# Tuning an antibody Fv against a DUF306 protein

The surface covered by this antibody spans helices, strands and loops of the DUF306 domain-containing protein from Cohaesibacter celericrescens. It mixes aliphatic and aromatic side chains with polar and charged ones.

Target sequence: MKLTFAACLLASNFVSGTSQAQSLPPEQIKSILKLTKANWVAYRNYNGQQLVYFTHLESWKCGLTTVQYGLNDQPLNNNWPLAKCDEKQPNQVTKERPYLAFPLGHVKSIKLKLTFIDQTDSEIVEFKAP

Starting Fv: VH: QVQLQQSGPGLVKPSGTLSLTCAVSGASITSGDIWSWVRQSPGRGLEWIGGIYSTGFAFYSPSLKSRVTMSVDQPKNQFSLHLTSVTAADTAVYYCARRDGFIQYWGQGTLVTVSS VL: DIQLTQSPSSLSVSVGDRVTITCRASQAIGDLLAWYQQKPGKAPKLLLYAAGFLESGVPSRFSGSGSGTDFTLTISSLQPEDFATYYCQHYNIYLFFGGGTKVEIK

In silico complex, binder last:
Amino acid sequence: MKLTFAACLLASNFVSGTSQAQSLPPEQIKSILKLTKANWVAYRNYNGQQLVYFTHLESWKCGLTTVQYGLNDQPLNNNWPLAKCDEKQPNQVTKERPYLAFPLGHVKSIKLKLTFIDQTDSEIVEFKAP
Amino acid sequence: QVQLQQSGPGLVKPSGTLSLTCAVSGASITSGDIWSWVRQSPGRGLEWIGGIYSTGFAFYSPSLKSRVTMSVDQPKNQFSLHLTSVTAADTAVYYCARRDGFIQYWGQGTLVTVSS
Amino acid sequence: DIQLTQSPSSLSVSVGDRVTITCRASQAIGDLLAWYQQKPGKAPKLLLYAAGFLESGVPSRFSGSGSGTDFTLTISSLQPEDFATYYCQHYNIYLFFGGGTKVEIK
């Protein structure tokens, strides 16, 4: 990076952002997902239902092979059916309903484990309902 | 309370570089949010410029990507925008923003005028 | 590239009127749509997200509906503080904004 342009950036200890016209390398997606654990699940009460959203995981599906989950301390016996990765729009959420629906108050917690494209697993993360 | 405070010059000469900084208080820059810039002009309305994660991964609007860079300064809890080769068409109010999907927090806005 | 078309571009209305603003997406976006209110000289303010969920502190006279491509924002009984410009926005990793709807006093 040239000194005149980089002087604004180098005053800060940080790498300039990279262009994002392409699908990310799998290791960068893993890094983003580890940074954004709090966003793997979102709870919402809507229209008399409890909704459990996986929108963030759908945005990063091109770095994942599986999403396993267990409700209310049940084993991780369920898979969230990730949409197919589309290399032309890798971050587009294409599912019309990127959520599970339950009666109000049904889900007290959900535990997730992600499997990345490199066949490694995330830690198990628990998301307690508000 | 989360606050986004913008700073930077409001007047830039044509062909120059627009540079703005957004200071974050009440939250850590490493919170996993996308630290974003949006601009607004009478002719084009609200226009997304780009966003950056604290890891340094950035994504930019296709129309601007050849002229834009963003950066994160983790020690200062700040993020910045640089737009090169500006013209009168880049005159706008620039907002920084914090989001993970939709924008919850906006900066106060900085009018940047590109004028000779 | 996703385009959002808001209708109408402006409205002249009276206090107490029911106001309906539409937003149409060029392709299906599920429920990933937010609505913002902006007053002159101020940053936009989030009103609704996920098509119809009210942000904390937003009055219940605001409501939203839709999924797929067709969305509406409704103000059931317009108040004096509701004269503003309203924007829809699709949110993903990229952000896409509608052109805005200016709600003015008649």

Binder residues are marked heavy or light and are numbered sequentially along each chain, not by an antibody scheme. Every structure here is modelled, and every effect on binding is a prediction drawn from those models rather than a measurement. Each step alters the running best and is compared with it.

## 1. Heavy F57I

What happens when heavy F57I replaces an aromatic ring in CDR-H2 with a branched aliphatic side chain?

The change is predicted to be strongly beneficial and enters the running best. The phenylalanine lies against target L24 and I32; isoleucine keeps both and adds target Q28. The pose shifts, and light I93 loses touch with target S59. A compact, branched group may fit this helical surface better than a flat ring.

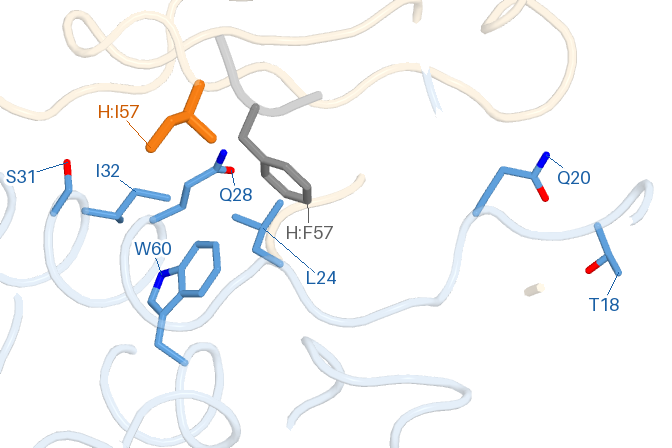
Heavy F57I near target L24, Q28 and I32, with the old side chain gray, the new one orange and target residues blue. Dashes in these pictures mark polar contacts in a single prediction; only those that persist from model to model count as bonds in the text.

## 2. Light I93N

How does the design fare with light I93N, which puts a polar amide in CDR-L3?

It is far less likely to bind, by the model, so isoleucine stays. Both side chains rest against target W60 and N91, and asparagine even adds a hydrogen bond to the latter. That bond probably cannot repay the loss of nonpolar surface beside the tryptophan and the cost of drawing an amide out of water.

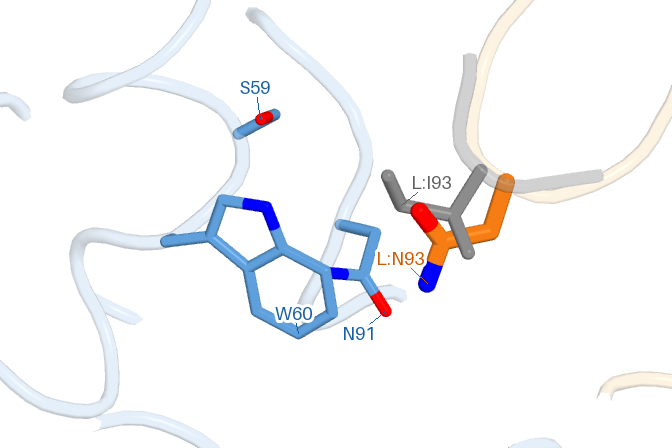
Light I93N beside target S59, W60 and N91.

## 3. Light L32Y

What follows from light L32Y, an exchange of leucine for tyrosine in CDR-L1?

The calculation strongly disfavors it, and it is dropped. Tyrosine meets target T55 and V93 just as leucine does, but elsewhere the hydrogen bond from light Q27 to target Q89 disappears. The larger ring may unsettle the loop without gaining new partners.

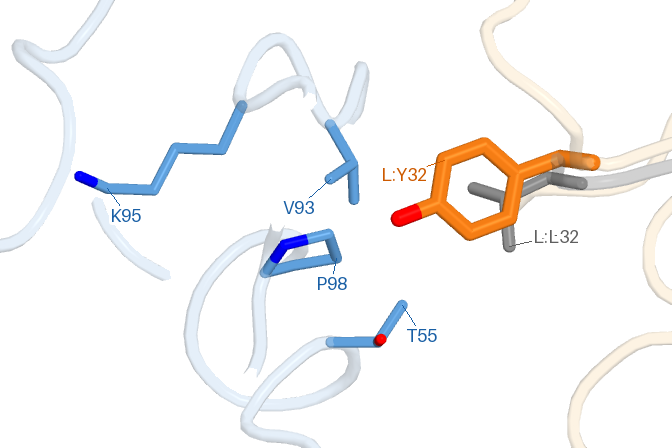
Light L32Y among target T55, V93, K95 and P98.

## 4. Light H90T

Does it matter if light H90T shortens a side chain in CDR-L3?

The variant underperforms in silico, so histidine remains. Histidine forms a hydrogen bond with target Q92, whereas threonine has no lasting contact with the target. The pose shifts, bringing hydrogen bonds from the light A28 backbone to target Q92 and from light D31 to target Y53. These apparently do not make up for the histidine.

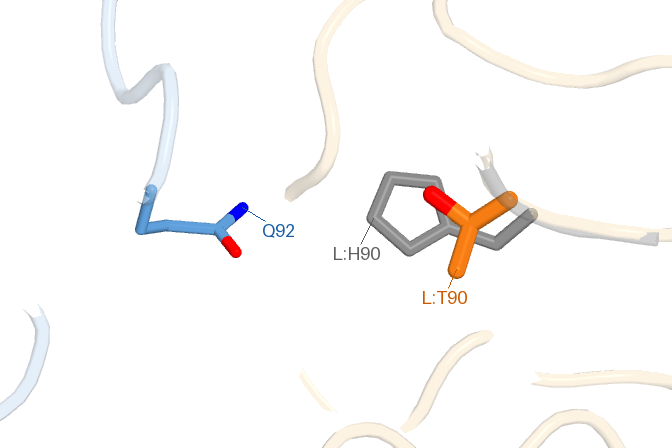
Light H90T with target Q92.

## 5. Heavy Y53N

What is the effect of heavy Y53N, which trades a CDR-H2 ring for a small amide?

It is predicted to be severely damaging and is not kept. Tyrosine spreads across target I32, L35, T36 and W60. Asparagine reaches only target L35, and the antibody takes a different pose. This suggests that the ring anchors the binder on a largely hydrophobic patch.

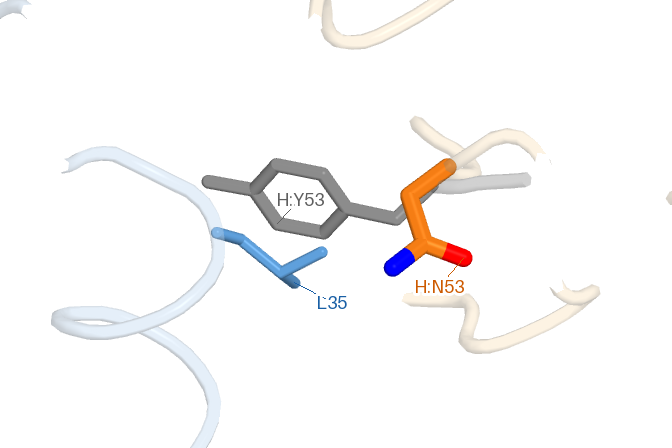
Heavy Y53N near target L35, with the old binder laid onto the new pose.

## 6. Heavy I57A

How does heavy I57A, which leaves a methyl group at this position, compare with the running best?

It is less likely to bind, by the model, and isoleucine is retained. Alanine still touches target I32 but gives up target L24 and Q28. Heavy T55 settles against target L35 and light I93 against target S59, yet these gains seem too small to offset the shorter reach.

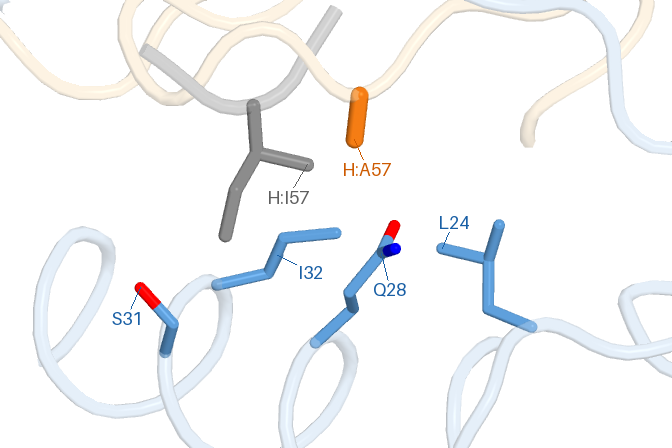
Heavy I57A facing target L24, Q28, S31 and I32.

## 7. Heavy T55H

What does heavy T55H do by placing an imidazole in CDR-H2?

The change is predicted to be neutral, and the running best stands. Threonine only grazes target S31 and L35, while histidine lies against target S31, I32 and L35 and forms a hydrogen bond with the serine. The cost of partly burying a polar ring may cancel the value of the added contact.

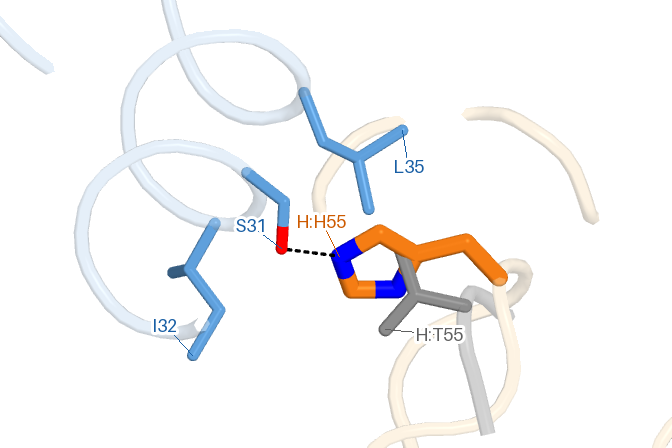
Heavy T55H alongside target S31, I32 and L35.

## 8. Heavy I57L + light D31R

What comes of heavy I57L + light D31R, which pairs an isomer swap with a charge reversal?

The pair is predicted to be highly deleterious, and neither change is carried forward. Beforehand, heavy I57 contacts target L24, Q28 and I32, and light D31 brushes target Y53. Afterward, the model cannot place the antibody reliably, so no contacts explain the result. Altered branching, the new charge or both could be responsible.

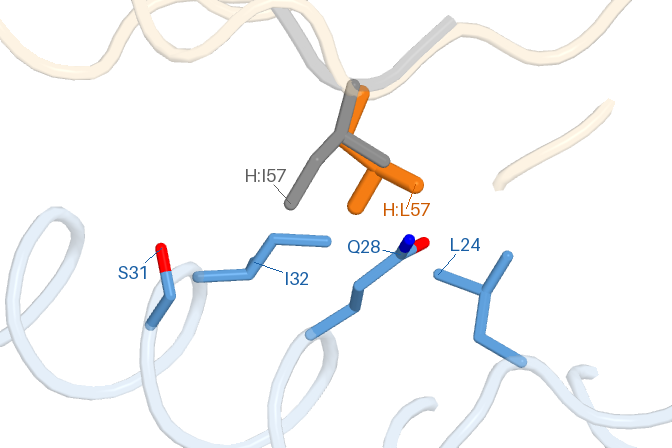
Heavy I57L near target L24, Q28 and I32, with the variant laid onto the earlier design's pose.

## 9. Light F53W

How does the design respond when light F53W enlarges a ring in CDR-L2?

It performs about the same in silico, so phenylalanine stays. Phenylalanine leans on target R44 and Y46, and tryptophan on the arginine alone. Either ring offers a flat face to that arginine, and the broader indole may compensate for the lost tyrosine contact.

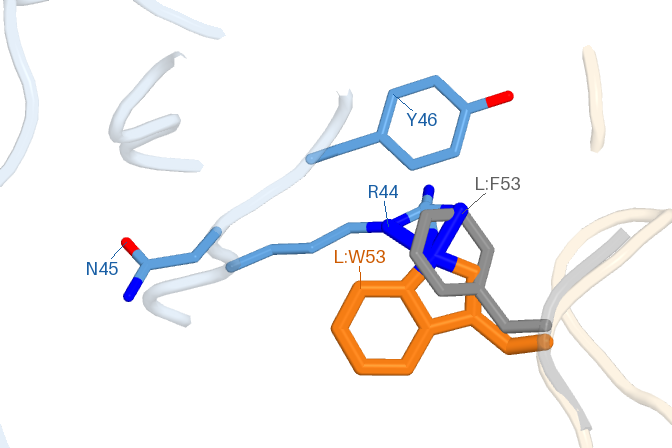
Light F53W next to target R44, N45 and Y46.

## 10. Heavy T55I

What results from heavy T55I, which keeps threonine's branching but removes its hydroxyl?

The calculation favors this change, and it joins the running best. Glancing contact with target S31 and L35 becomes close packing against target S31, I32 and L35. Histidine reaches the same residues in step 7 with no predicted gain, so nonpolar character or shape probably matters more than contact alone.

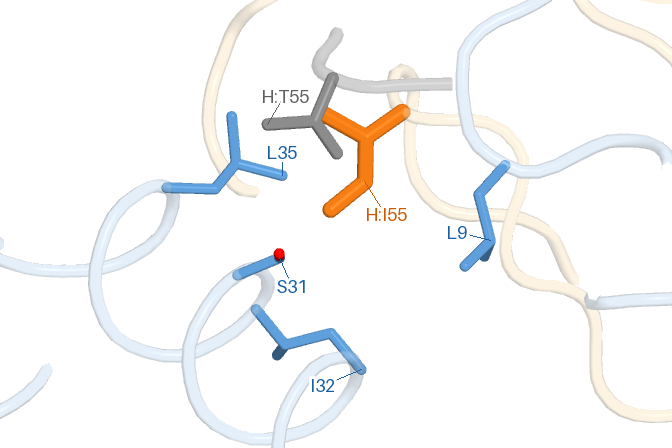
Heavy T55I with target S31, I32 and L35.

## 11. Heavy Y60D

Does heavy Y60D, which brings a negative charge to CDR-H2, alter the prediction?

The change is predicted to be tolerated, with no advantage, and is not adopted. Neither tyrosine nor aspartate holds a steady contact with the target here, which may be why such different chemistry has so little effect.

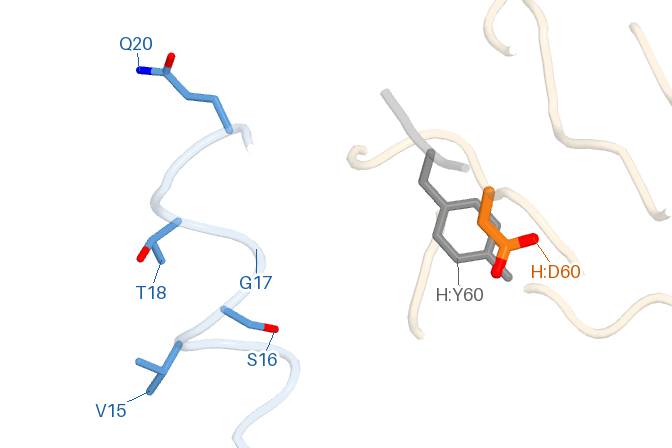
Heavy Y60D with target S16, G17, T18 and Q20.

## 12. Heavy Y53F + light G30F

What happens when heavy Y53F + light G30F puts a new phenylalanine in each chain?

The variant is about as likely to bind, by the model, and the running best is unchanged. Heavy F53 keeps target I32, L35 and W60 but loses target T36. Light G30 only skims target E96, whereas light F30 lies along target T94, K95 and E96. The pose shifts, and light L32 parts from target T55. Both changes may be neutral, or a gain may hide a loss.

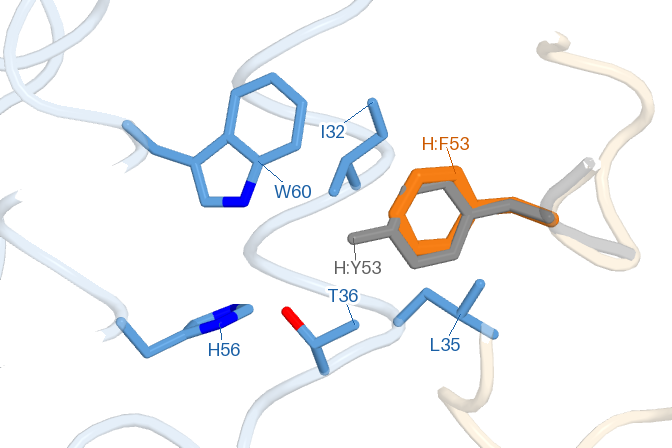
Heavy Y53F among target I32, L35, T36 and W60.

## 13. Light G30S + light G52V

How does light G30S + light G52V fare, replacing glycines in CDR-L1 and CDR-L2?

It outperforms the running best in silico, and both changes are kept. In place of glycine's faint contact with target E96, light S30 touches target V93 and forms a hydrogen bond with the backbone of target K95. Light V52 meets target Y46, where glycine has no steady partner. The pose shifts, and light F53 gains contact with target Y53. Both new side chains plausibly help, but neither is tested alone.

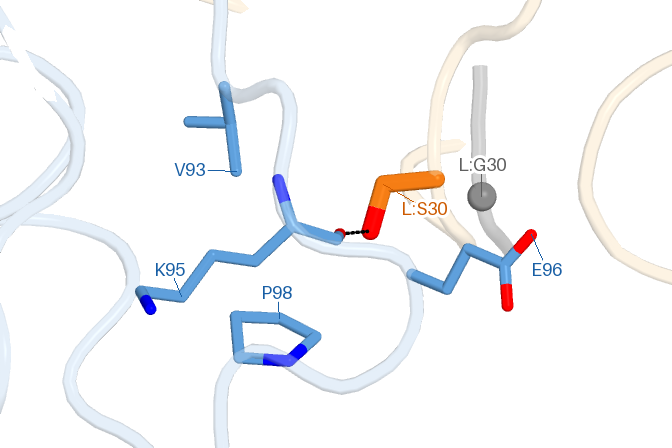
Light G30S beside target V93, K95, E96 and P98.

## 14. Heavy Y60H

What does heavy Y60H do by exchanging one aromatic ring for another?

The calculation shows no clear preference, so tyrosine stays. In the running best, heavy Y60 now rests on target G17 and T18, while histidine merely brushes target Q20. Together with step 11, this suggests that the position contributes little.

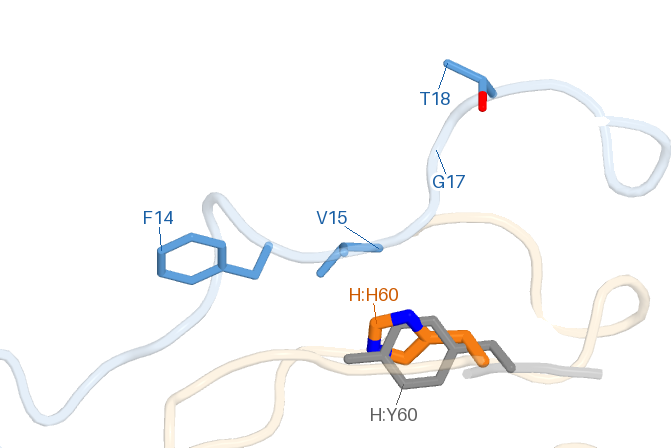
Heavy Y60H near target F14, V15, G17 and T18.

## The resulting design

The overall best carries heavy T55I + heavy F57I + light G30S + light G52V. By the model, it is far more likely to bind than the starting Fv.

Final Fv: VH: QVQLQQSGPGLVKPSGTLSLTCAVSGASITSGDIWSWVRQSPGRGLEWIGGIYSIGIAFYSPSLKSRVTMSVDQPKNQFSLHLTSVTAADTAVYYCARRDGFIQYWGQGTLVTVSS VL: DIQLTQSPSSLSVSVGDRVTITCRASQAISDLLAWYQQKPGKAPKLLLYAAVFLESGVPSRFSGSGSGTDFTLTISSLQPEDFATYYCQHYNIYLFFGGGTKVEIK

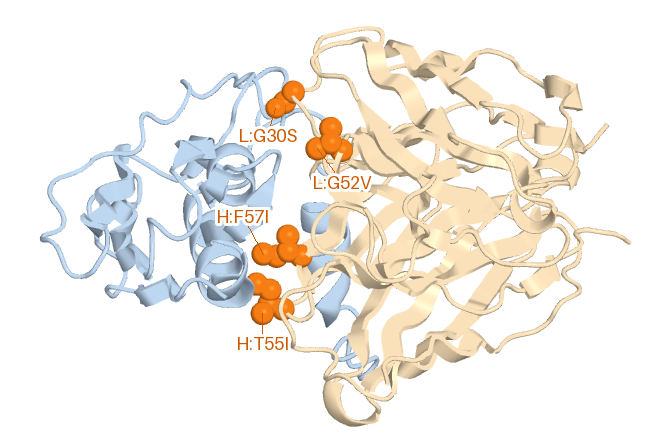
The whole final complex, with the target pale blue, the binder pale orange and side chains that differ from the start as orange spheres.

## What this target wants from a binder

The predictions favor a nonpolar CDR-H2 over the patch around target I32, L35 and W60. That means an aromatic ring at heavy 53 and isoleucine at heavy 55 and 57, with heavy F59 lying against target L24 and W60.

On the light chain, they favor aliphatic side chains at light 32, beside target T55 and V93, and at light 93, beside target W60. Light 53 accepts phenylalanine or tryptophan against target R44, and histidine is preferred to threonine at light 90. Serine at light 30 and valine at light 52 are favored as a pair. Light Q27, N92 and Y94 supply modelled hydrogen bonds to target loops.

The calculations argue against asparagine at heavy 53 or light 93, tyrosine at light 32, phenylalanine or alanine at heavy 57, and the combination heavy I57L + light D31R. Heavy 60 appears permissive. On this surface, an extra hydrogen bond does not by itself improve predicted binding, and well-fitted nonpolar contact seems to count for more.